User: A phenylalanine lies among the strands of a DUF4783 domain-containing protein from Tannerella serpentiformis, and a 78-residue minibinder is modelled over it.

Target: MRKLKTTILALFTAWGVYAADITPITEAMKSGNTAALSGSMYTEADVSVPGVSQRASAAEAAAILGRFFQGNPPTGFTVVHQADKNGGGFVVGKLQTASREYRVNITYVLKDGRALMQTIRIE

Starting binder: DDEAERRALRAIERLEEALDEAARSGDLRALRRVRDDAMNLFDDAYEENLPETVLDRITEVIFRALEAISRVEAEQSQ

Folding the sequences together gives this model.
Amino acid sequence: MRKLKTTILALFTAWGVYAADITPITEAMKSGNTAALSGSMYTEADVSVPGVSQRASAAEAAAILGRFFQGNPPTGFTVVHQADKNGGGFVVGKLQTASREYRVNITYVLKDGRALMQTIRIE
Amino acid sequence: DDEAERRALRAIERLEEALDEAARSGDLRALRRVRDDAMNLFDDAYEENLPETVLDRITEVIFRALEAISRVEAEQSQ
């Protein structure tokens, strides 16, 4: 039994050397900062929140996520698991709000050492 | 328990089959469905405390789906 749930830094060697730094994404999720989330997006992203699911530009994604966060202000964000390989990766996480916890699925690509989201699904 | 693990292994096999077919046909919608379903399966398997070997297989499905999506998108943008 070797569930690596504590840190995703230098000690995650089973699938690669190191997991990418996703702090800009996790901090933006935790604070509901849609401008920061949009700045961490690839050119287009698959965005899904309850009631809305579409492929969107970074600006459209910010609007969708902004409406979600207005109705569901975040109180925290927990990374359950992160892995990347060959310049692409994913995050499974939990978004805490006052009313409930949401499952969050994110996929990303690495560009110049930055993780840029291609998918964000909150459900 | 063994029942949850068997259920997950069957779900993985179905996703692997769907992935192979979607990748062969260049079906982006199906590939994205596999990506999303595999990520949810990972979440479920993690919450059920399934073995690392099961989690690793799901992770491989996710990476294969991401690679296939990238390849098909590049082909369709030419």

How do they meet?

Expert: Binder helices 2 and 3 cover that residue, target F90, and the surrounding strands. Every structure and binding verdict here is computed, not measured. Each mutant is compared with the template, the best design so far, and substitutions are always in the binder.

User: M39 in helix 2 touches target F90, N105 and T107, while F63 in helix 3 rests on target A83, D84, K85 and F90. Estimate whether M39L with F63W improves, impairs or maintains binding.

Expert: It likely impairs binding. L39 loses target T107, while W63 adds target G88 and G89. This mutant alone cannot show which substitution is responsible.

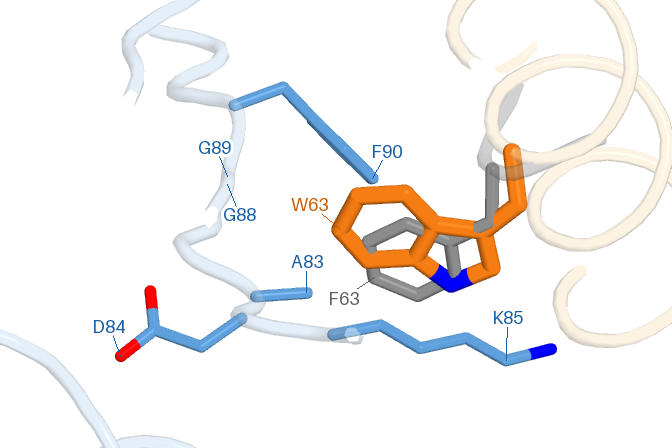
F63W beside target A83, K85, G88, G89 and F90, with the old side chain gray, the new one orange and target residues blue. In every panel, a dashed line is a polar contact in that particular model; the text follows the consensus of the predictions, so the two can differ.

User: In helix 2, R32 and R35 both form salt bridges with target D46. R32 also lies against target R55, and R35 against target T107 and T119. Tell me whether R32L with R35H affects binding.

Expert: It seems to: predicted binding weakens greatly. The binder shifts, L32 grazes target R121, and H35 hydrogen-bonds to target N105 and E123. Losing the bridges to D46 is a plausible cause.

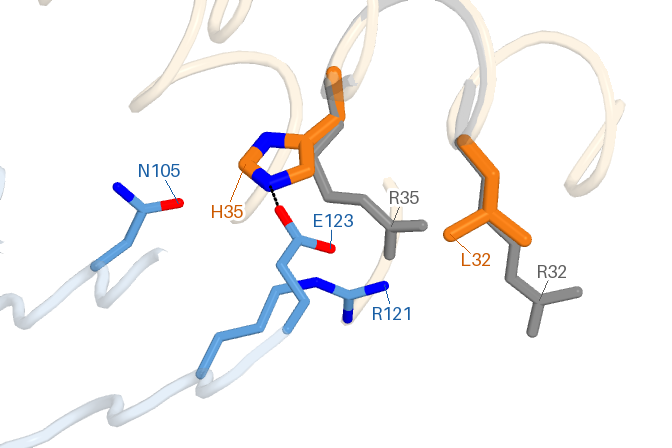
R32L and R35H near target N105, R121 and E123, with the old binder laid onto the new pose.

User: Back at the methionine on target F90, N105 and T107, is binding enhanced by M39L alone?

Expert: Yes, predicted binding is enhanced, and this becomes the template. Leucine keeps F90 and N105, and its less flexible side chain may settle there more readily. That points to F63W as the earlier liability, perhaps through its bulk.

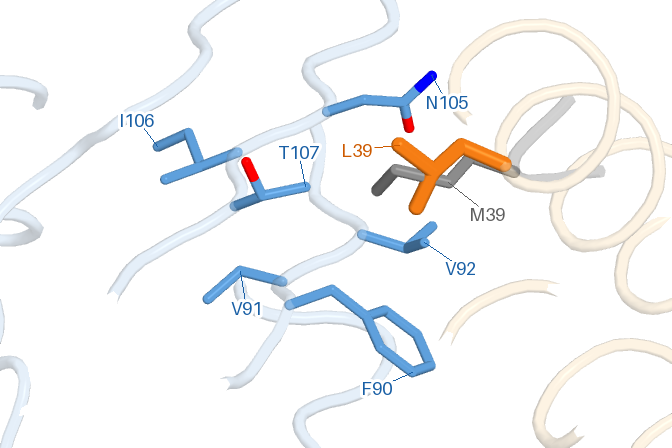
M39L among target F90, V92, N105 and T107.

User: D36 in helix 2 lies against target R121 in a salt bridge. Estimate the effect of D36S.

Expert: It likely impairs binding. Serine hydrogen-bonds to R121, but seems too small to support the arginine's long side chain.

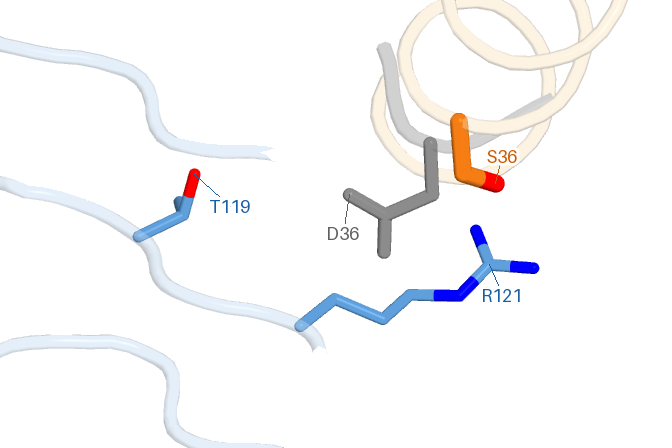
D36S beside target T119 and R121.

User: R35 meets target D46, T107 and T119, and E73 in helix 3 pairs with target R55. Does R35G with E73L affect binding?

Expert: It seems to: modelled binding weakens sharply. G35 makes no lasting contact, and L73 only brushes target Q118. Both positions lose salt bridges, and either loss could contribute.

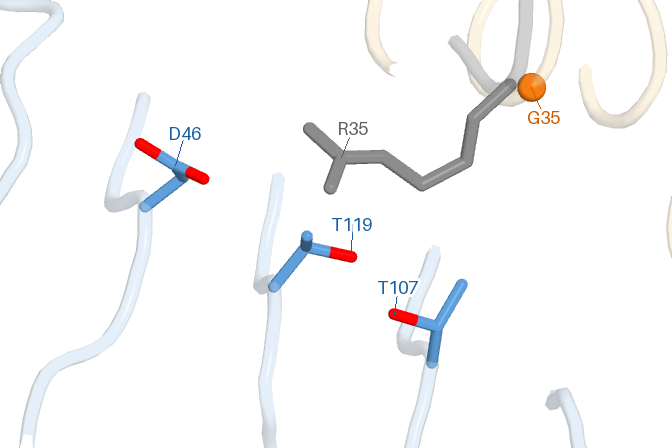
R35G beside target D46, T107 and T119.

User: L66 in helix 3 shares target T107 with R35. Is binding enhanced by R35Y with L66Q?

Expert: No, it is predicted to be greatly diminished. Y35 hydrogen-bonds to T107, and Q66 to target Q118 and the Y108 backbone. These apparently cannot offset losses that include the bridges from binder R35 to target D46 and binder D44 to target R103.

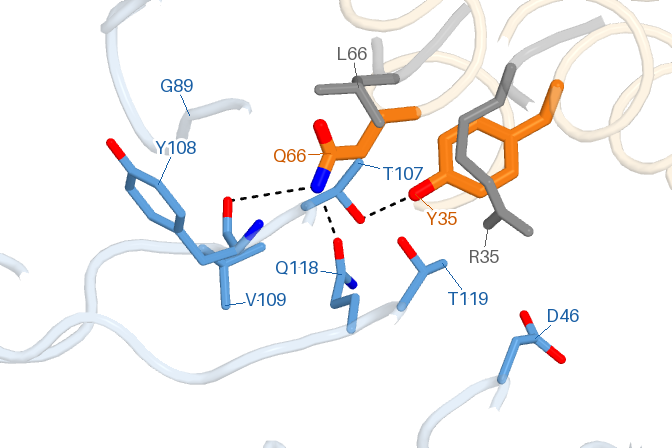
R35Y and L66Q among target D46, T107, Y108, Q118 and T119.

User: Estimate what R35Y does alone, replacing the arginine that reaches target D46.

Expert: It likely impairs binding severely, even without L66Q. The model cannot place this mutant reliably, so its contacts are unknown. A neutral ring presumably cannot replace arginine's charge.

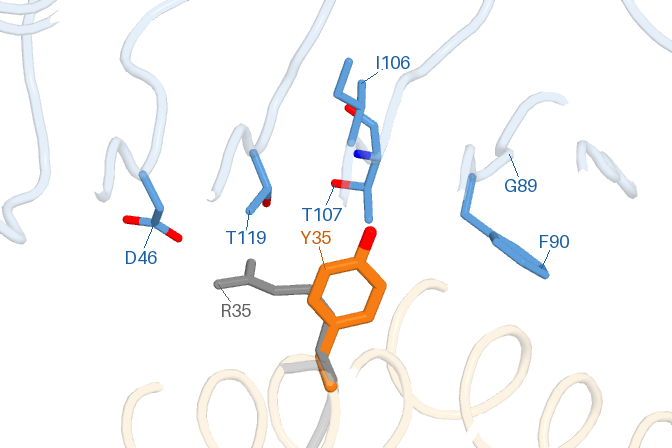
R35Y laid onto the earlier design's pose, near target D46, T107 and T119.

User: Tell me whether D36N, at the aspartate paired with target R121, affects binding.

Expert: It doesn't appear to in the prediction, so the template keeps D36. Asparagine loses the salt bridge but, unlike serine, still rests against R121. This suggests that size matters more than charge here.

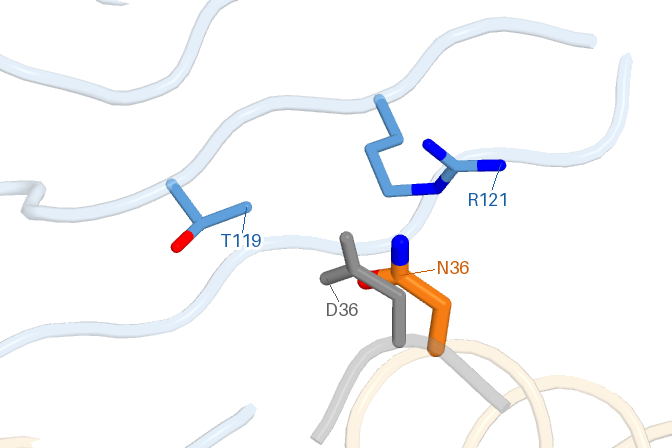
D36N beside target T119 and R121.

User: Y46 in helix 2 leans on target V80. Is binding enhanced by Y46M?

Expert: No, predicted binding is essentially unaltered, and Y46 stays. Methionine hardly reaches V80, so the ring's contact probably adds little.

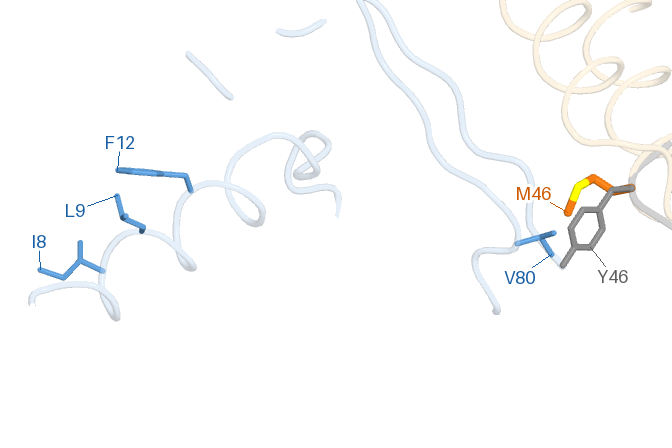
Y46M near target I8, L9, F12 and V80.

User: E60 in helix 3 forms a salt bridge with target K85. Estimate whether E60K improves, impairs or maintains binding.

Expert: It likely maintains binding, and is not carried forward. K60 finds no stable partner, and the bridge from binder E73 to target R55 also disappears. Both pairs seem dispensable, perhaps because water screens them.

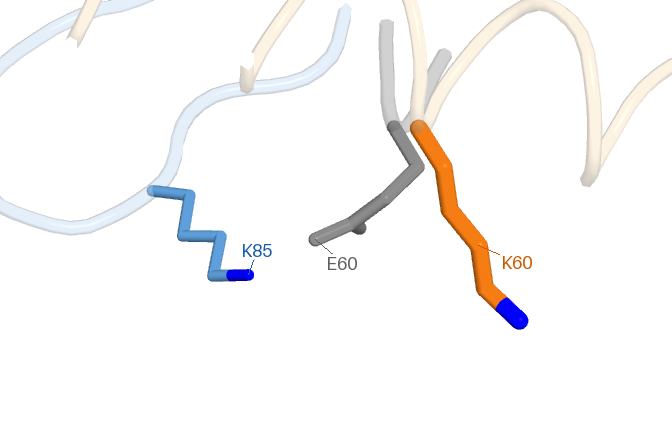
E60K beside target K85.

User: N49 sits in a binder loop, with no lasting hold on the target. Does N49E affect binding?

Expert: It isn't predicted to, and the template stands. Glutamate makes no lasting contact either, which probably explains the indifference.

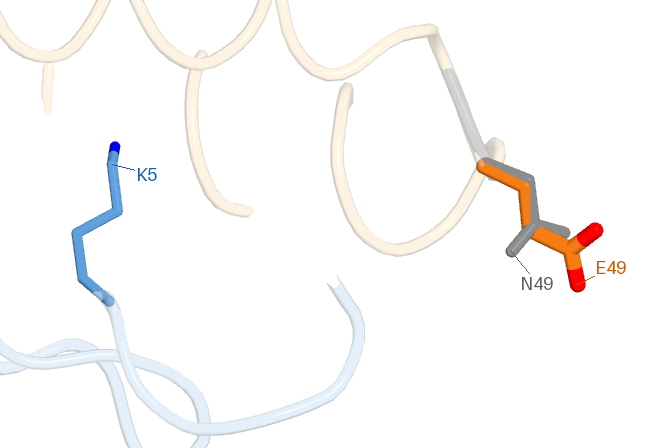
N49E with target K5.

User: D43 in helix 2 touches target V92 and pairs with target R103, while F63 covers target A83 to K85 and F90. Is binding enhanced by D43F with F63H?

Expert: No, it is essentially unaltered in the model, and neither is kept. F43 trades the salt bridge for packing against target V92, G93, R103 and N105, while H63 retains the old ring's partners. Each may be neutral, or their effects may cancel.

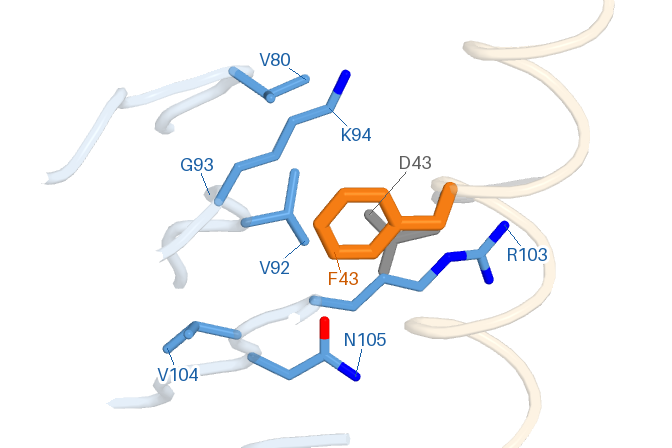
D43F among target V92, G93, R103 and N105.

User: The template's L39 sits against target F90 and N105. Estimate the effect of L39E.

Expert: It likely impairs binding greatly. Glutamate still touches F90 and gains a salt bridge to target R121, but binder R35 loses its hydrogen bond to target T119, as does binder N40 with target N105 and E123. Burying a charge beside F90 probably costs more than the bridge returns.

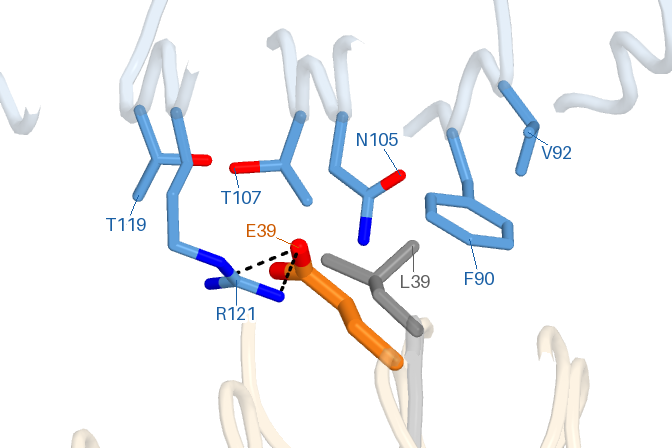
L39E among target F90, N105, T107 and R121.

User: Tell me whether F63L, at the ring over target A83 to K85 and F90, affects binding.

Expert: The prediction suggests it doesn't, so F63 remains. Leucine reaches the same residues, though some polar contacts rearrange elsewhere. Covering this patch seems not to require an aromatic ring.

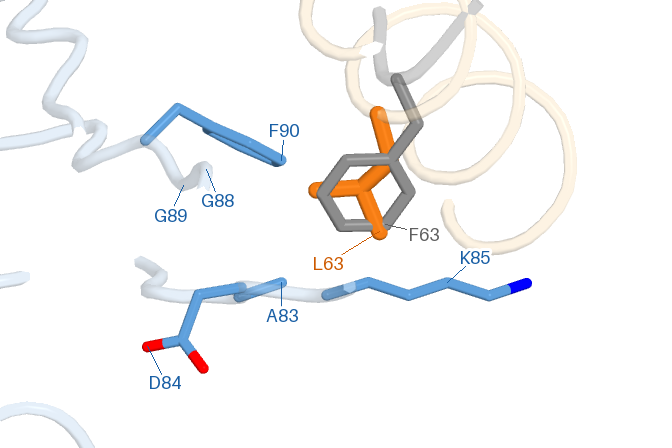
F63L beside target A83, D84, K85 and F90.

User: R35 pairs with target D46, lies along T107 and T119, and hydrogen-bonds to the latter. Is binding enhanced by R35K?

Expert: No, predicted binding is diminished. Lysine keeps D46 and T119 but loses T107, while binder R32 loses its own bridge to D46 and binder N40 loses hydrogen bonds. Charge seems to do part of the job, and arginine's broad, flat tip may do the rest.

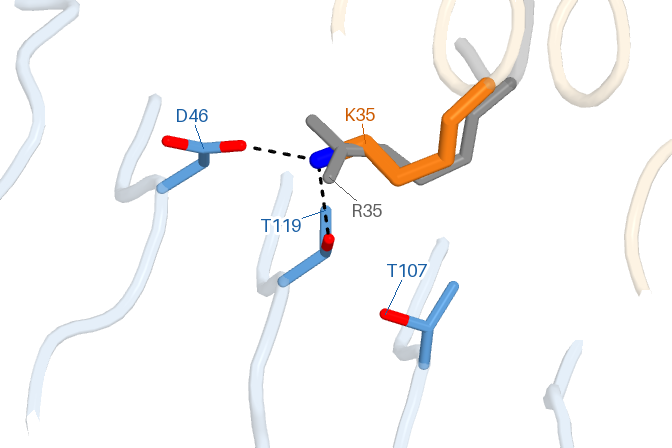
R35K beside target D46, T107 and T119.

User: F42 in helix 2 presses against target H81 and V92. Estimate whether F42H improves, impairs or maintains binding.

Expert: It likely impairs binding. Histidine keeps H81 but lets go of V92. A smaller, more polar ring probably suits this partly hydrophobic patch less well.

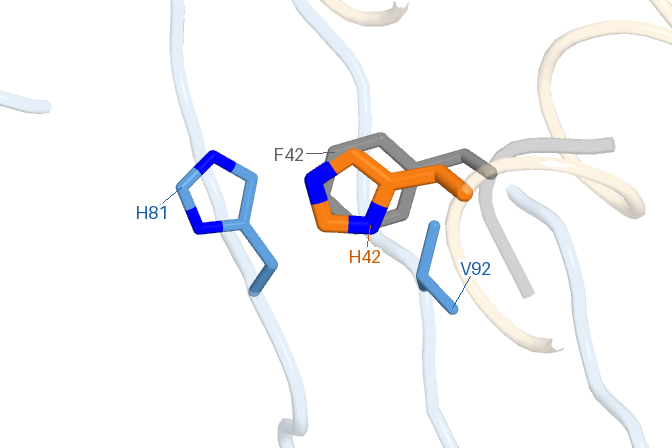
F42H beside target H81 and V92.

User: D43 meets target V92 and R103, and Y46 meets target V80. Tell me whether D43G with Y46K affects binding.

Expert: It seems to: predicted binding improves, and this becomes the template. G43 only skims V92 and R103, K46 rests on V80, and the backbone of binder N40 gains a hydrogen bond to R103. Binder F63 also reaches target G89. Removing a side chain may let the helix settle closer, but neither substitution can be credited separately.

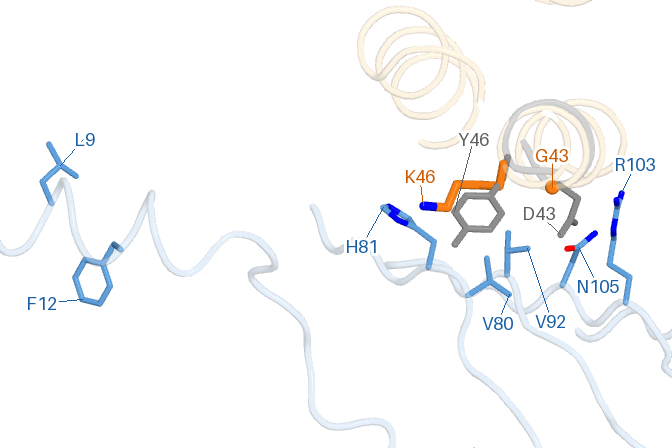
D43G and Y46K near target V80, V92, R103 and N105.

User: Which design is best overall?

Expert: The one carrying M39L, D43G and Y46K. It is predicted to bind far better than the starting design, with a confidently modelled interface.

Final binder: DDEAERRALRAIERLEEALDEAARSGDLRALRRVRDDALNLFGDAKEENLPETVLDRITEVIFRALEAISRVEAEQSQ

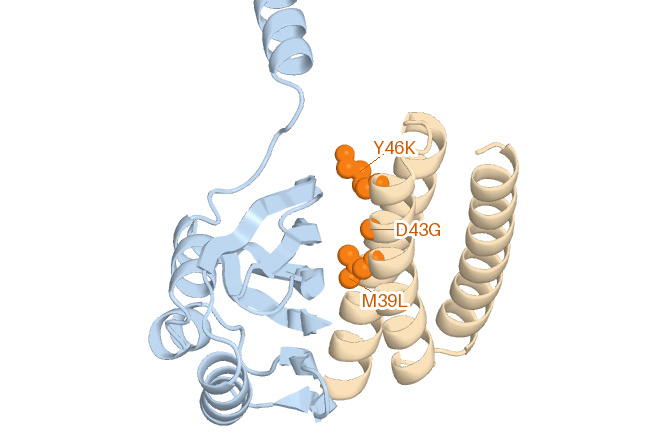
The final complex, with the target pale blue, the binder pale orange and the side chains that differ from the start as orange spheres.

User: What does this target want from a binder?

Expert: The predictions favor a hydrophobic centre surrounded by polar contacts. Binder L39, T59, I62 and F63 gather around target F90. Position 39 does best with leucine, and 42 prefers phenylalanine to histidine near target H81. Position 63 accepts phenylalanine or leucine. At 35, arginine beats every replacement tried, combining a salt bridge to target D46 with contacts on T107 and T119. Position 36 suits aspartate or asparagine against target R121.

In the final model, binder N40 hydrogen-bonds to target R103, N105 and E123, and binder D44 and E47 pair with R103, though no mutant tests those positions. Glycine at 43 and lysine at 46 are favored as a pair, while 49 and 60 tolerate a change of charge.

The predictions argue against replacing R35, putting an acid at 39, shrinking 36 to serine or making 42 more polar, and probably against tryptophan at 63. An added salt bridge or hydrogen bond is no assurance of better predicted binding if it comes at the expense of the hydrophobic centre or that arginine.